Student: The target is a helix-turn-helix domain-containing protein from Mycobacteriaceae: MVTYERVWDALTTTPAEADELHARSQLLHALTSLVHTRGWSVEEAARHLHLTAVRTELLIAGDINAFSLDELRALDDLTRTPGG

The starting binder is a nanobody: QVQLVESGGGLVQAGGSLRLSCAASGSVSSSDIMGWYRQAPGKQRELVAAIISPRNILYADSVKGRFTISRDNAKNTVYLQMNSLKPGDTAVYYCNLLQLVGGRWQAYWGQGTQVTVSS

Predicted complex (target, then binder):
């Protein structure tokens, strides 16, 4: 019987894929938690994150496949900008 | 102990649709992760789709927009709706369940169901 420490190791074929999905999952979770904590509507989140309404709904729904690692990093950077 | 039974495979013409079902029995929880993998002859088994949580659904790039995974927790059953099928989708499709036990993820696999897409 095969067991795994990270779920991503079970869901992927290479450690590189697992590492990437783990990173995307963490960033996506941070972003969805931020939207929830701020109480943003879809329209408000779309405006703050510079996304379309459709893309914002995908983000809030937690669709890990809708966003690349680079896109999630850019969104995370946007939420951390001091002037914002 | 978990047992998985797939159904719904078969022969279909390109452009057609199939719906796969996988019923889980035994010690199954709604928090267990269920998904579908496939393996074509001479290739490694690959993830097709997984429901990690209600808000975290993973699809392989090759099936996005064509396949939809869903789950009925009351029946402990996962489904794969496969539309716009292509010959490249030909494979044995395996149901998978991942269960967190003692801090580690334990995998269970079905026996597989053949999907053959003719041109």
């Amino acid at each position: 019987m095969v067991t795994y420490e990270r779920v991503w190791d079970a869901l992927t074929t290479t450690p590189a894929e697992a590492d990437e999905l783990h990173a995307r999952s963490q960033l996506l979770h941070a972003l969805t938690s931020l939207v929830h904590t701020r109480g943003w509507s879809v329209e408000e989140a779309a405006r703050h994150l510079h996304l379309t309404a459709v893309r914002t709904e995908l983000l809030i729904a937690g669709d890990i496949n809708a966003f690349s690692l680079d896109e999630l990093r850019a969104l995370d950077d946007l939420t951390r900008t001091p002037g914002g | 102990q978990v047992q998985l039974v797939e159904s719904g495979g078969g022969l279909v013409q390109a452009g057609g649709s199939l719906r796969l079902s996988c019923a889980a029995s035994g010690s199954v929880s709604s928090s267990d992760i269920m998904g579908w993998y496939r393996q074509a002859p001479g290739k490694q088994r690959e993830l097709v789709a997984a429901i990690i949580s209600p808000r975290n659904i993973l699809y392989a790039d090759s099936v996005k927009g064509r396949f939809t995974i869903s789950r009925d927790n009351a029946k402990n059953t996962v489904y794969l709706q496969m539309n716009s099928l292509k010959p490249g989708d030909t494979a044995v499709y395996y149901c998978n369940l991942l269960q967190l036990v003692g801090g580690r993820w334990q995998a269970y696999w079905g026996q597989g169901t053949q999907v053959t897409v003719s041109s």

How does it sit?

Tutor: All structures and outcomes here are computed predictions, not measurements. Numbering runs sequentially along each chain, with no antibody scheme.

The binder's CDR3 follows the target's N-terminal loop, with Arg104, Trp105 and Ala107 hydrogen-bonding to target Thr3, Tyr4 and Val2, respectively. Binder Tyr37, Ile52 and Leu98 meet a hydrophobic helical patch of target Trp8, Ala10 and Leu11. Binder Arg55 and Lys64 touch target Ala61 and Asn65. Each design is compared with the parent sequence, the best so far.

Student: What does I52V do in CDR2?

Tutor: Predicted affinity is about the same, so the parent stays. The shorter valine keeps target Trp8 but loses Leu11, apparently at little cost.

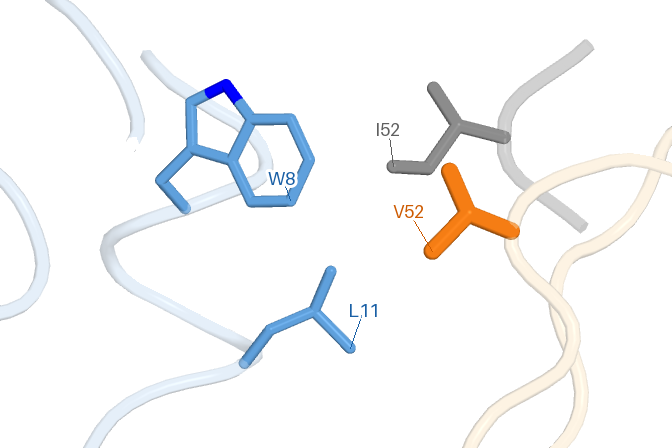
I52V beside target Trp8 and Leu11, with the old side chain gray, the new orange and target residues blue. Only one of the repeated predictions is pictured each time, with dashes for its possible hydrogen bonds; the text follows the consensus of the predictions, so the two can differ.

Student: And W105M/A107L in CDR3?

Tutor: This design is predicted to bind worse and is dropped. Both original residues make backbone hydrogen bonds, and Trp105 lies against target Tyr4, Arg6 and Val7. Losing the ring or crowding that pairing could hurt, but the variant cannot be placed reliably.

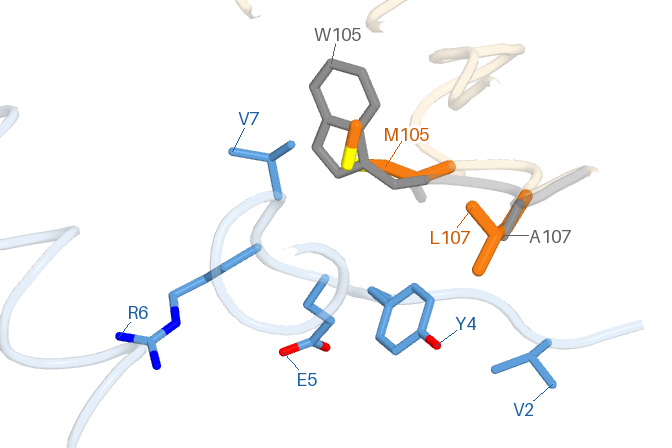
W105M/A107L laid onto the earlier pose, near target Val2, Tyr4, Arg6 and Val7.

Student: What about L58I in CDR2?

Tutor: No real change in affinity is expected, and the parent stands. Leucine grazes target Trp8, Leu21, Ile64 and Asn65, while isoleucine settles against Trp8, seemingly an even trade.

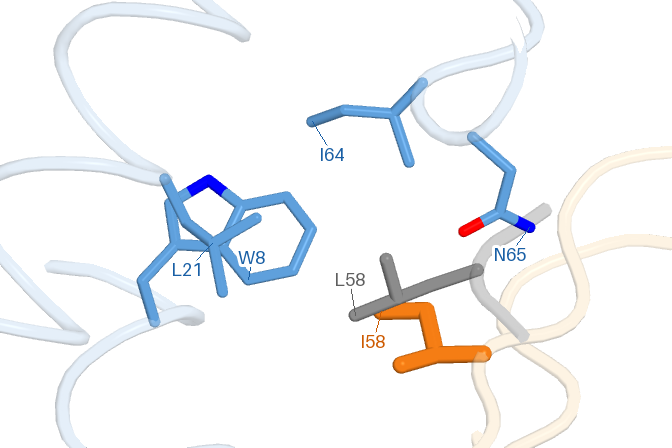
L58I near target Trp8, Leu21, Ile64 and Asn65.

Student: How does I52L fare?

Tutor: It is expected to enhance affinity and joins the parent sequence. Both isomers touch target Trp8 and Leu11, so the contacts don't explain the gain; leucine's branching may fit better.

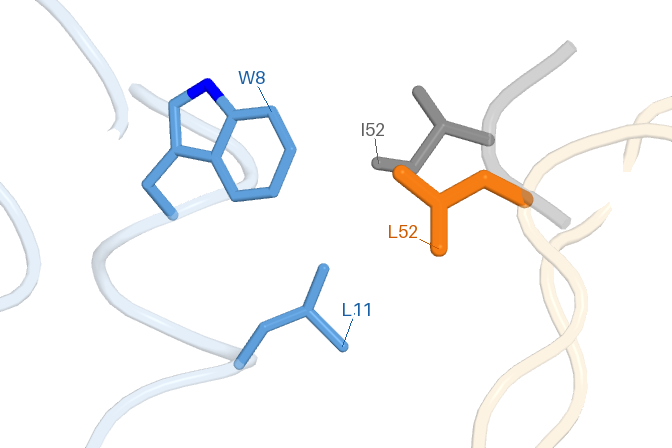
I52L beside target Trp8 and Leu11.

Student: And L52I with Q106T in CDR3?

Tutor: Predicted affinity is essentially unchanged, so the parent keeps Leu52 and Gln106. Threonine retains target Met1 but loses Thr3, and binder Trp105 stops packing against target Tyr4. Position 52 keeps its partners; why reversing it costs nothing here is unclear.

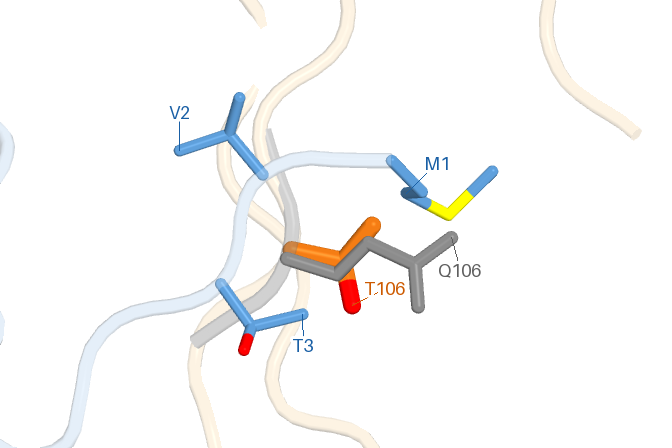
Q106T beside target Met1, Val2 and Thr3.

Student: What happens with L52R/L58Y/Q106N?

Tutor: Predicted affinity falls sharply, and the design is discarded. No reliable pose emerges. Arginine may put a charge where leucine met target Trp8 and Leu11, tyrosine may crowd Ile64, and asparagine may fall short of Met1 and Thr3, but these effects are not separated.

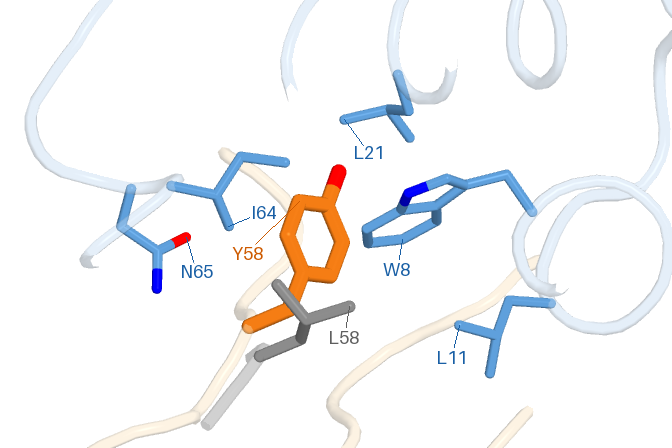
L58Y among target Trp8, Leu11, Leu21 and Ile64.

Student: And L58I with L98T in CDR3?

Tutor: It is predicted to bind far worse, leaving the parent in place. Its placement is uncertain. Since L58I was tolerated earlier, suspicion falls on the small, polar threonine replacing leucine against target Ala10 and Leu11.

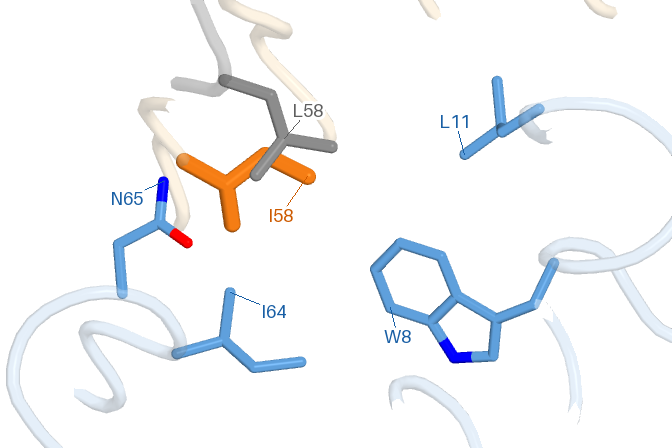
L58I near target Trp8, Leu11, Ile64 and Asn65.

Student: What about N56F/L98V/R104N?

Tutor: These substitutions are expected to reduce affinity greatly and are not kept. In the parent, CDR2's Asn56 hydrogen-bonds to the backbone of target Gly62 and Ile64, which phenylalanine's side chain cannot do. The others shorten side chains reaching target Leu11 and Thr3. Without a trustworthy pose, the cause stays open.

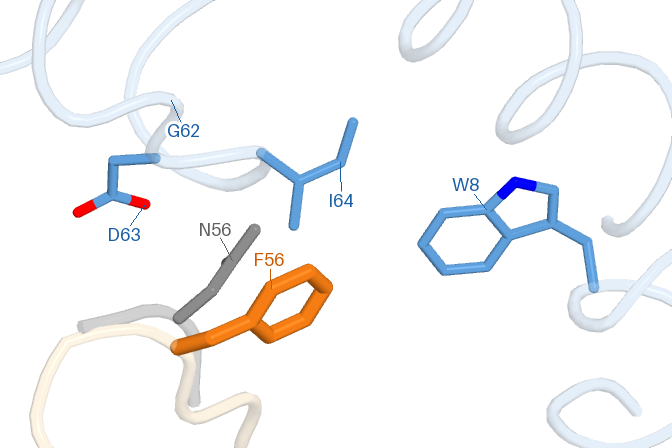
N56F laid onto the earlier pose, near target Trp8, Gly62 and Ile64.

Student: And N56L by itself?

Tutor: Predicted affinity is lower, so Asn56 stays. Leucine still touches target Ile64 but gives up asparagine's hydrogen bonds, a plausible cost. Binder Trp105 also loses its packing against target Tyr4, and binder Ala107 its bond to Val2.

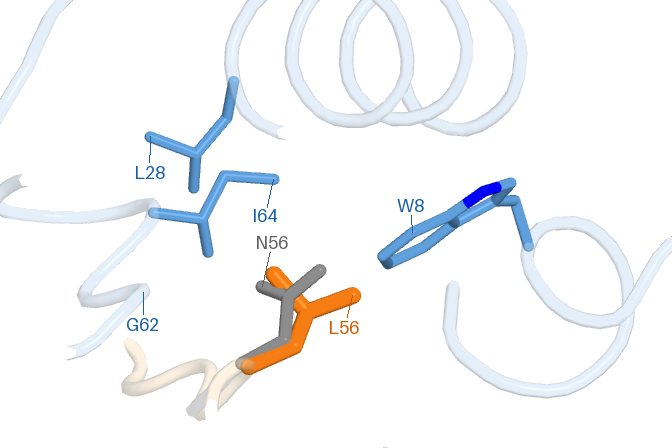
N56L near target Trp8, Leu28, Gly62 and Ile64, with the old binder laid onto the new pose.

Student: What does R55H/N56L/Y59R do in CDR2?

Tutor: It is predicted to bind far better and becomes the parent sequence. Arg55 and Tyr59 had no lasting contacts. Now His55 brushes target Ile60 through Gly62, Leu56 meets Ser25 and Ile64, and Arg59 forms a salt bridge with Asp63 and a backbone hydrogen bond to Asn65. Binder Ile57 gains backbone pairing with target Gly62 and Ile64, although CDR3 loses some contact.

Leu56 hurt alone, so its context appears to matter. The charge pair and backbone pairing may drive the gain, but no single substitution can be credited.

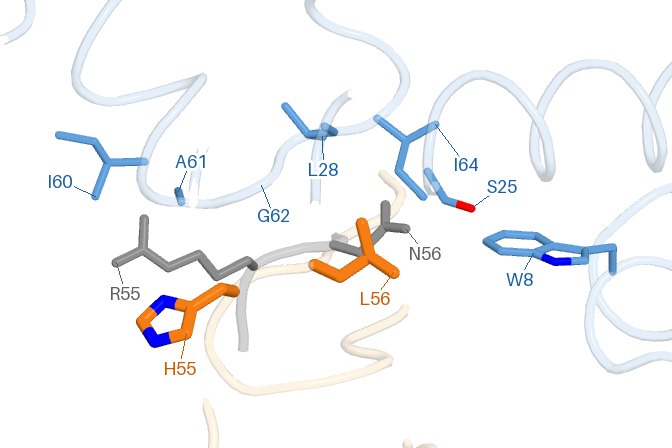
N56L and R55H near target Ser25, Ala61, Gly62 and Ile64, with the old binder laid onto the new pose.

Student: How about I57L in that loop?

Tutor: Predicted affinity is higher, and Leu57 is carried forward. Both residues pair with target Gly62 and Ile64 and rest against Asp63, so the contacts leave this unexplained.

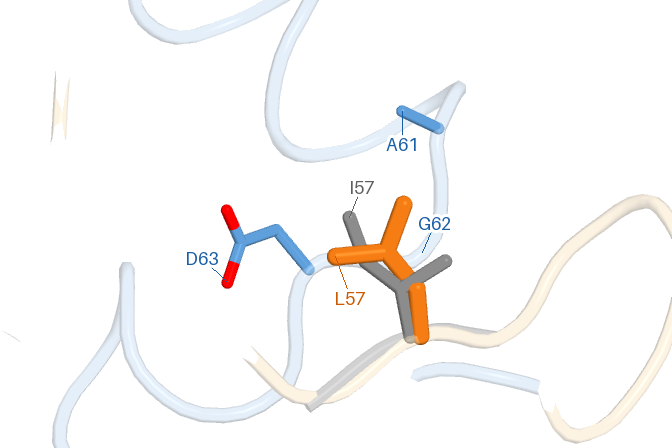
I57L beside target Ala61, Gly62 and Asp63.

Student: And L98A?

Tutor: It is expected to reduce affinity sharply, so Leu98 remains. Alanine keeps target Leu11 but loses Ala10. Binder Leu52 and Leu58 also lose target Leu11, and binder Leu56 loses Ile64, while the framework gains contacts. Leucine's bulk may help seat CDR2.

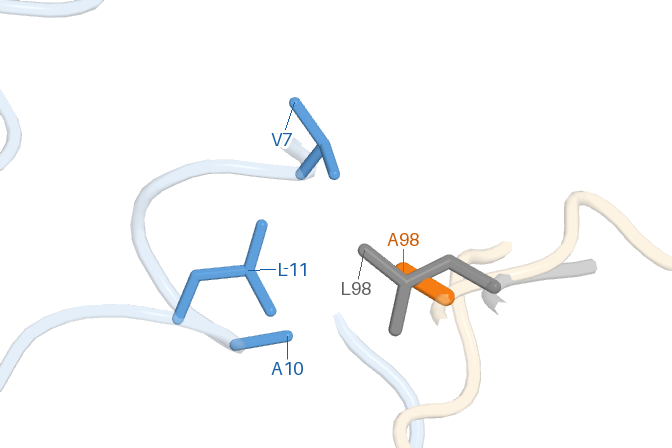
L98A beside target Val7, Ala10 and Leu11.

Student: What about S31D/L56N/L57I?

Tutor: This design is predicted to bind much worse and is set aside. Position 31 in CDR1 makes no stable contact either way. Asn56 regains its bonds to target Gly62 and Ile64, but binder residue 57 loses its pairing with them, bonding to Asn65 instead. Binder Leu58 leaves target Leu21 and Ile64. Asparagine may compete for the same backbone groups.

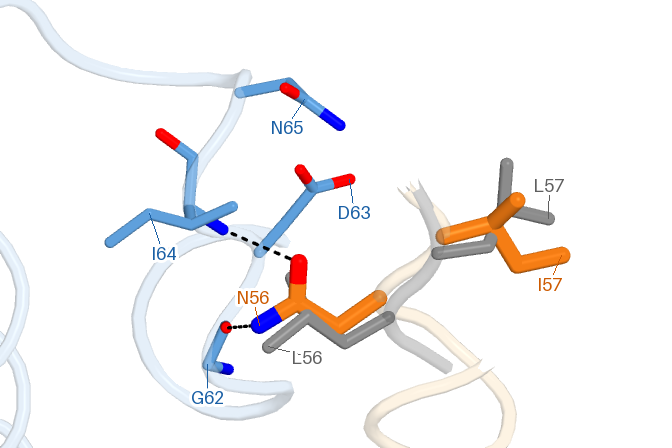
L56N/L57I near target Gly62 through Asn65, with the old binder laid onto the new pose.

Student: And A50T/L56I/L98Q?

Tutor: Predicted affinity is far lower, and the parent holds. In CDR2, Thr50 contacts target Leu11 more fully than alanine, and Ile56 trades target Ser25 for Leu28 and His29. Gln98 merely skims target Ala10 and loses Leu11, a likely but unisolated cause.

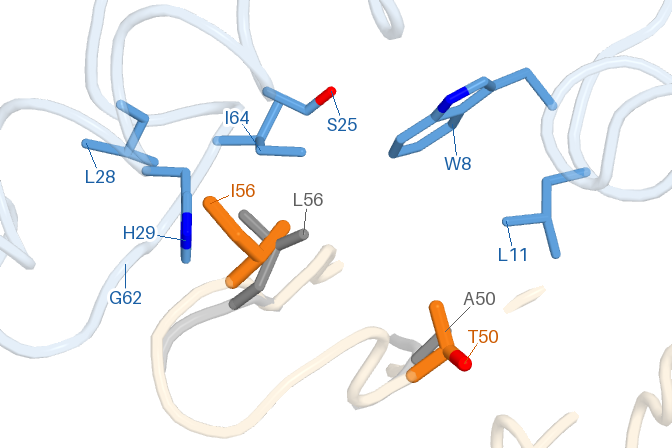
L56I and A50T near target Leu11, Leu28, His29 and Ile64.

Student: What does L98N do?

Tutor: A large drop in affinity is predicted, so it is rejected. Asparagine is near leucine in size but polar, and only grazes target Ala10 and Leu11. Together with alanine's result, this suggests that both bulk and hydrophobicity matter.

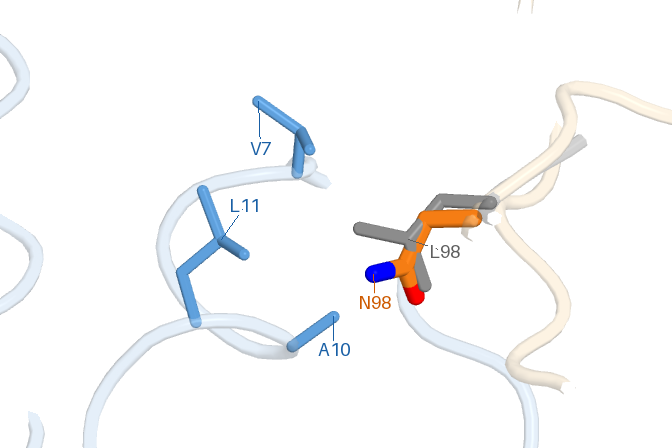
L98N beside target Val7, Ala10 and Leu11.

Student: How does I33V/L58M fare?

Tutor: It is expected to enhance affinity and becomes the parent sequence. Val33 in CDR1 eases away from target Val7, while Met58 keeps Leu21 and Ile64 but loses Leu11. Binder Leu52 gains target Val7, and binder Leu56 gains Trp8. A smaller residue and a flexible one may together let CDR2 settle.

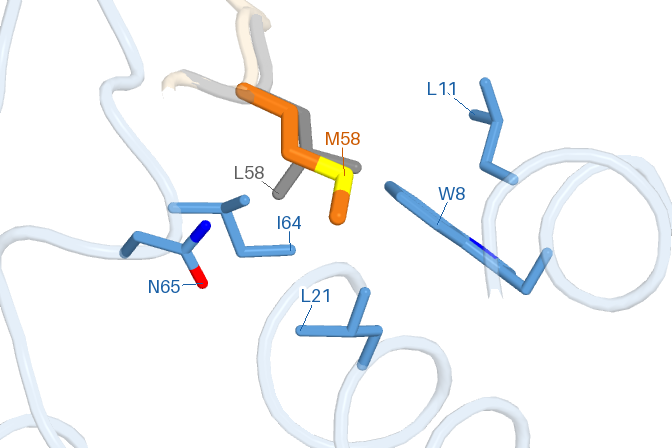
L58M among target Trp8, Leu11, Leu21 and Ile64.

Student: And V33I/R59N?

Tutor: It is predicted to bind worse and is not adopted. Ile33 restores packing against target Val7, while neutral Asn59 replaces the salt bridge to Asp63 with a hydrogen bond. Either substitution could contribute.

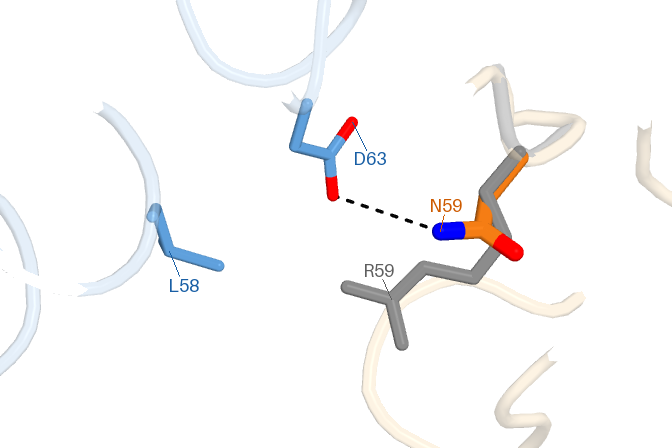
R59N beside target Leu58 and Asp63.

Student: Which design is best overall?

Tutor: The one carrying I33V/I52L/R55H/N56L/I57L/L58M/Y59R: QVQLVESGGGLVQAGGSLRLSCAASGSVSSSDVMGWYRQAPGKQRELVAAILSPHLLMRADSVKGRFTISRDNAKNTVYLQMNSLKPGDTAVYYCNLLQLVGGRWQAYWGQGTQVTVSS

Its predicted affinity is far higher than the starting design's, and its interface is modelled with confidence.

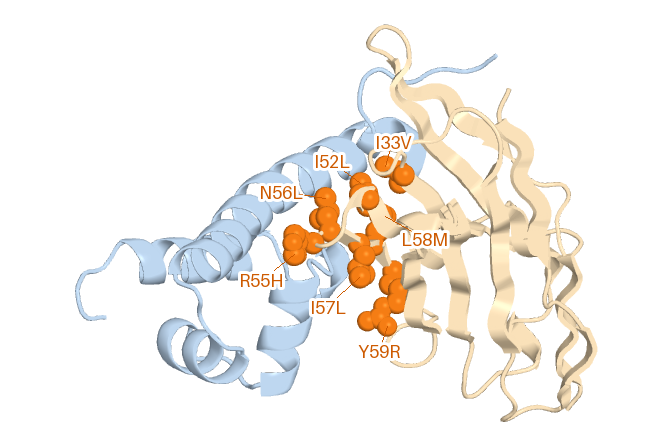
The final complex, with the target pale blue, the binder pale orange and changed side chains as orange spheres.

Student: What does this target want from a binder?

Tutor: The predictions favor hydrophobic side chains against the target's helices: binder Leu98 on Ala10 and Leu11, and Leu52 on Val7, Trp8 and Leu11. They favor Leu56 and Met58 around target Ile64, Leu57 pairing with the backbone of target Gly62 and Ile64, and positive Arg59 facing target Asp63, though most of these arrived in combinations. The binder's Arg104 and aromatic Trp105 hold the target's N-terminal loop, and its Tyr37 hydrogen-bonds to target Ala10.

They disfavor small or polar residues at binder position 98 and, less certainly, charge at 52 or replacing Trp105. Binder position 56 is best judged with its neighbors, since leucine there is favored only alongside other CDR2 substitutions.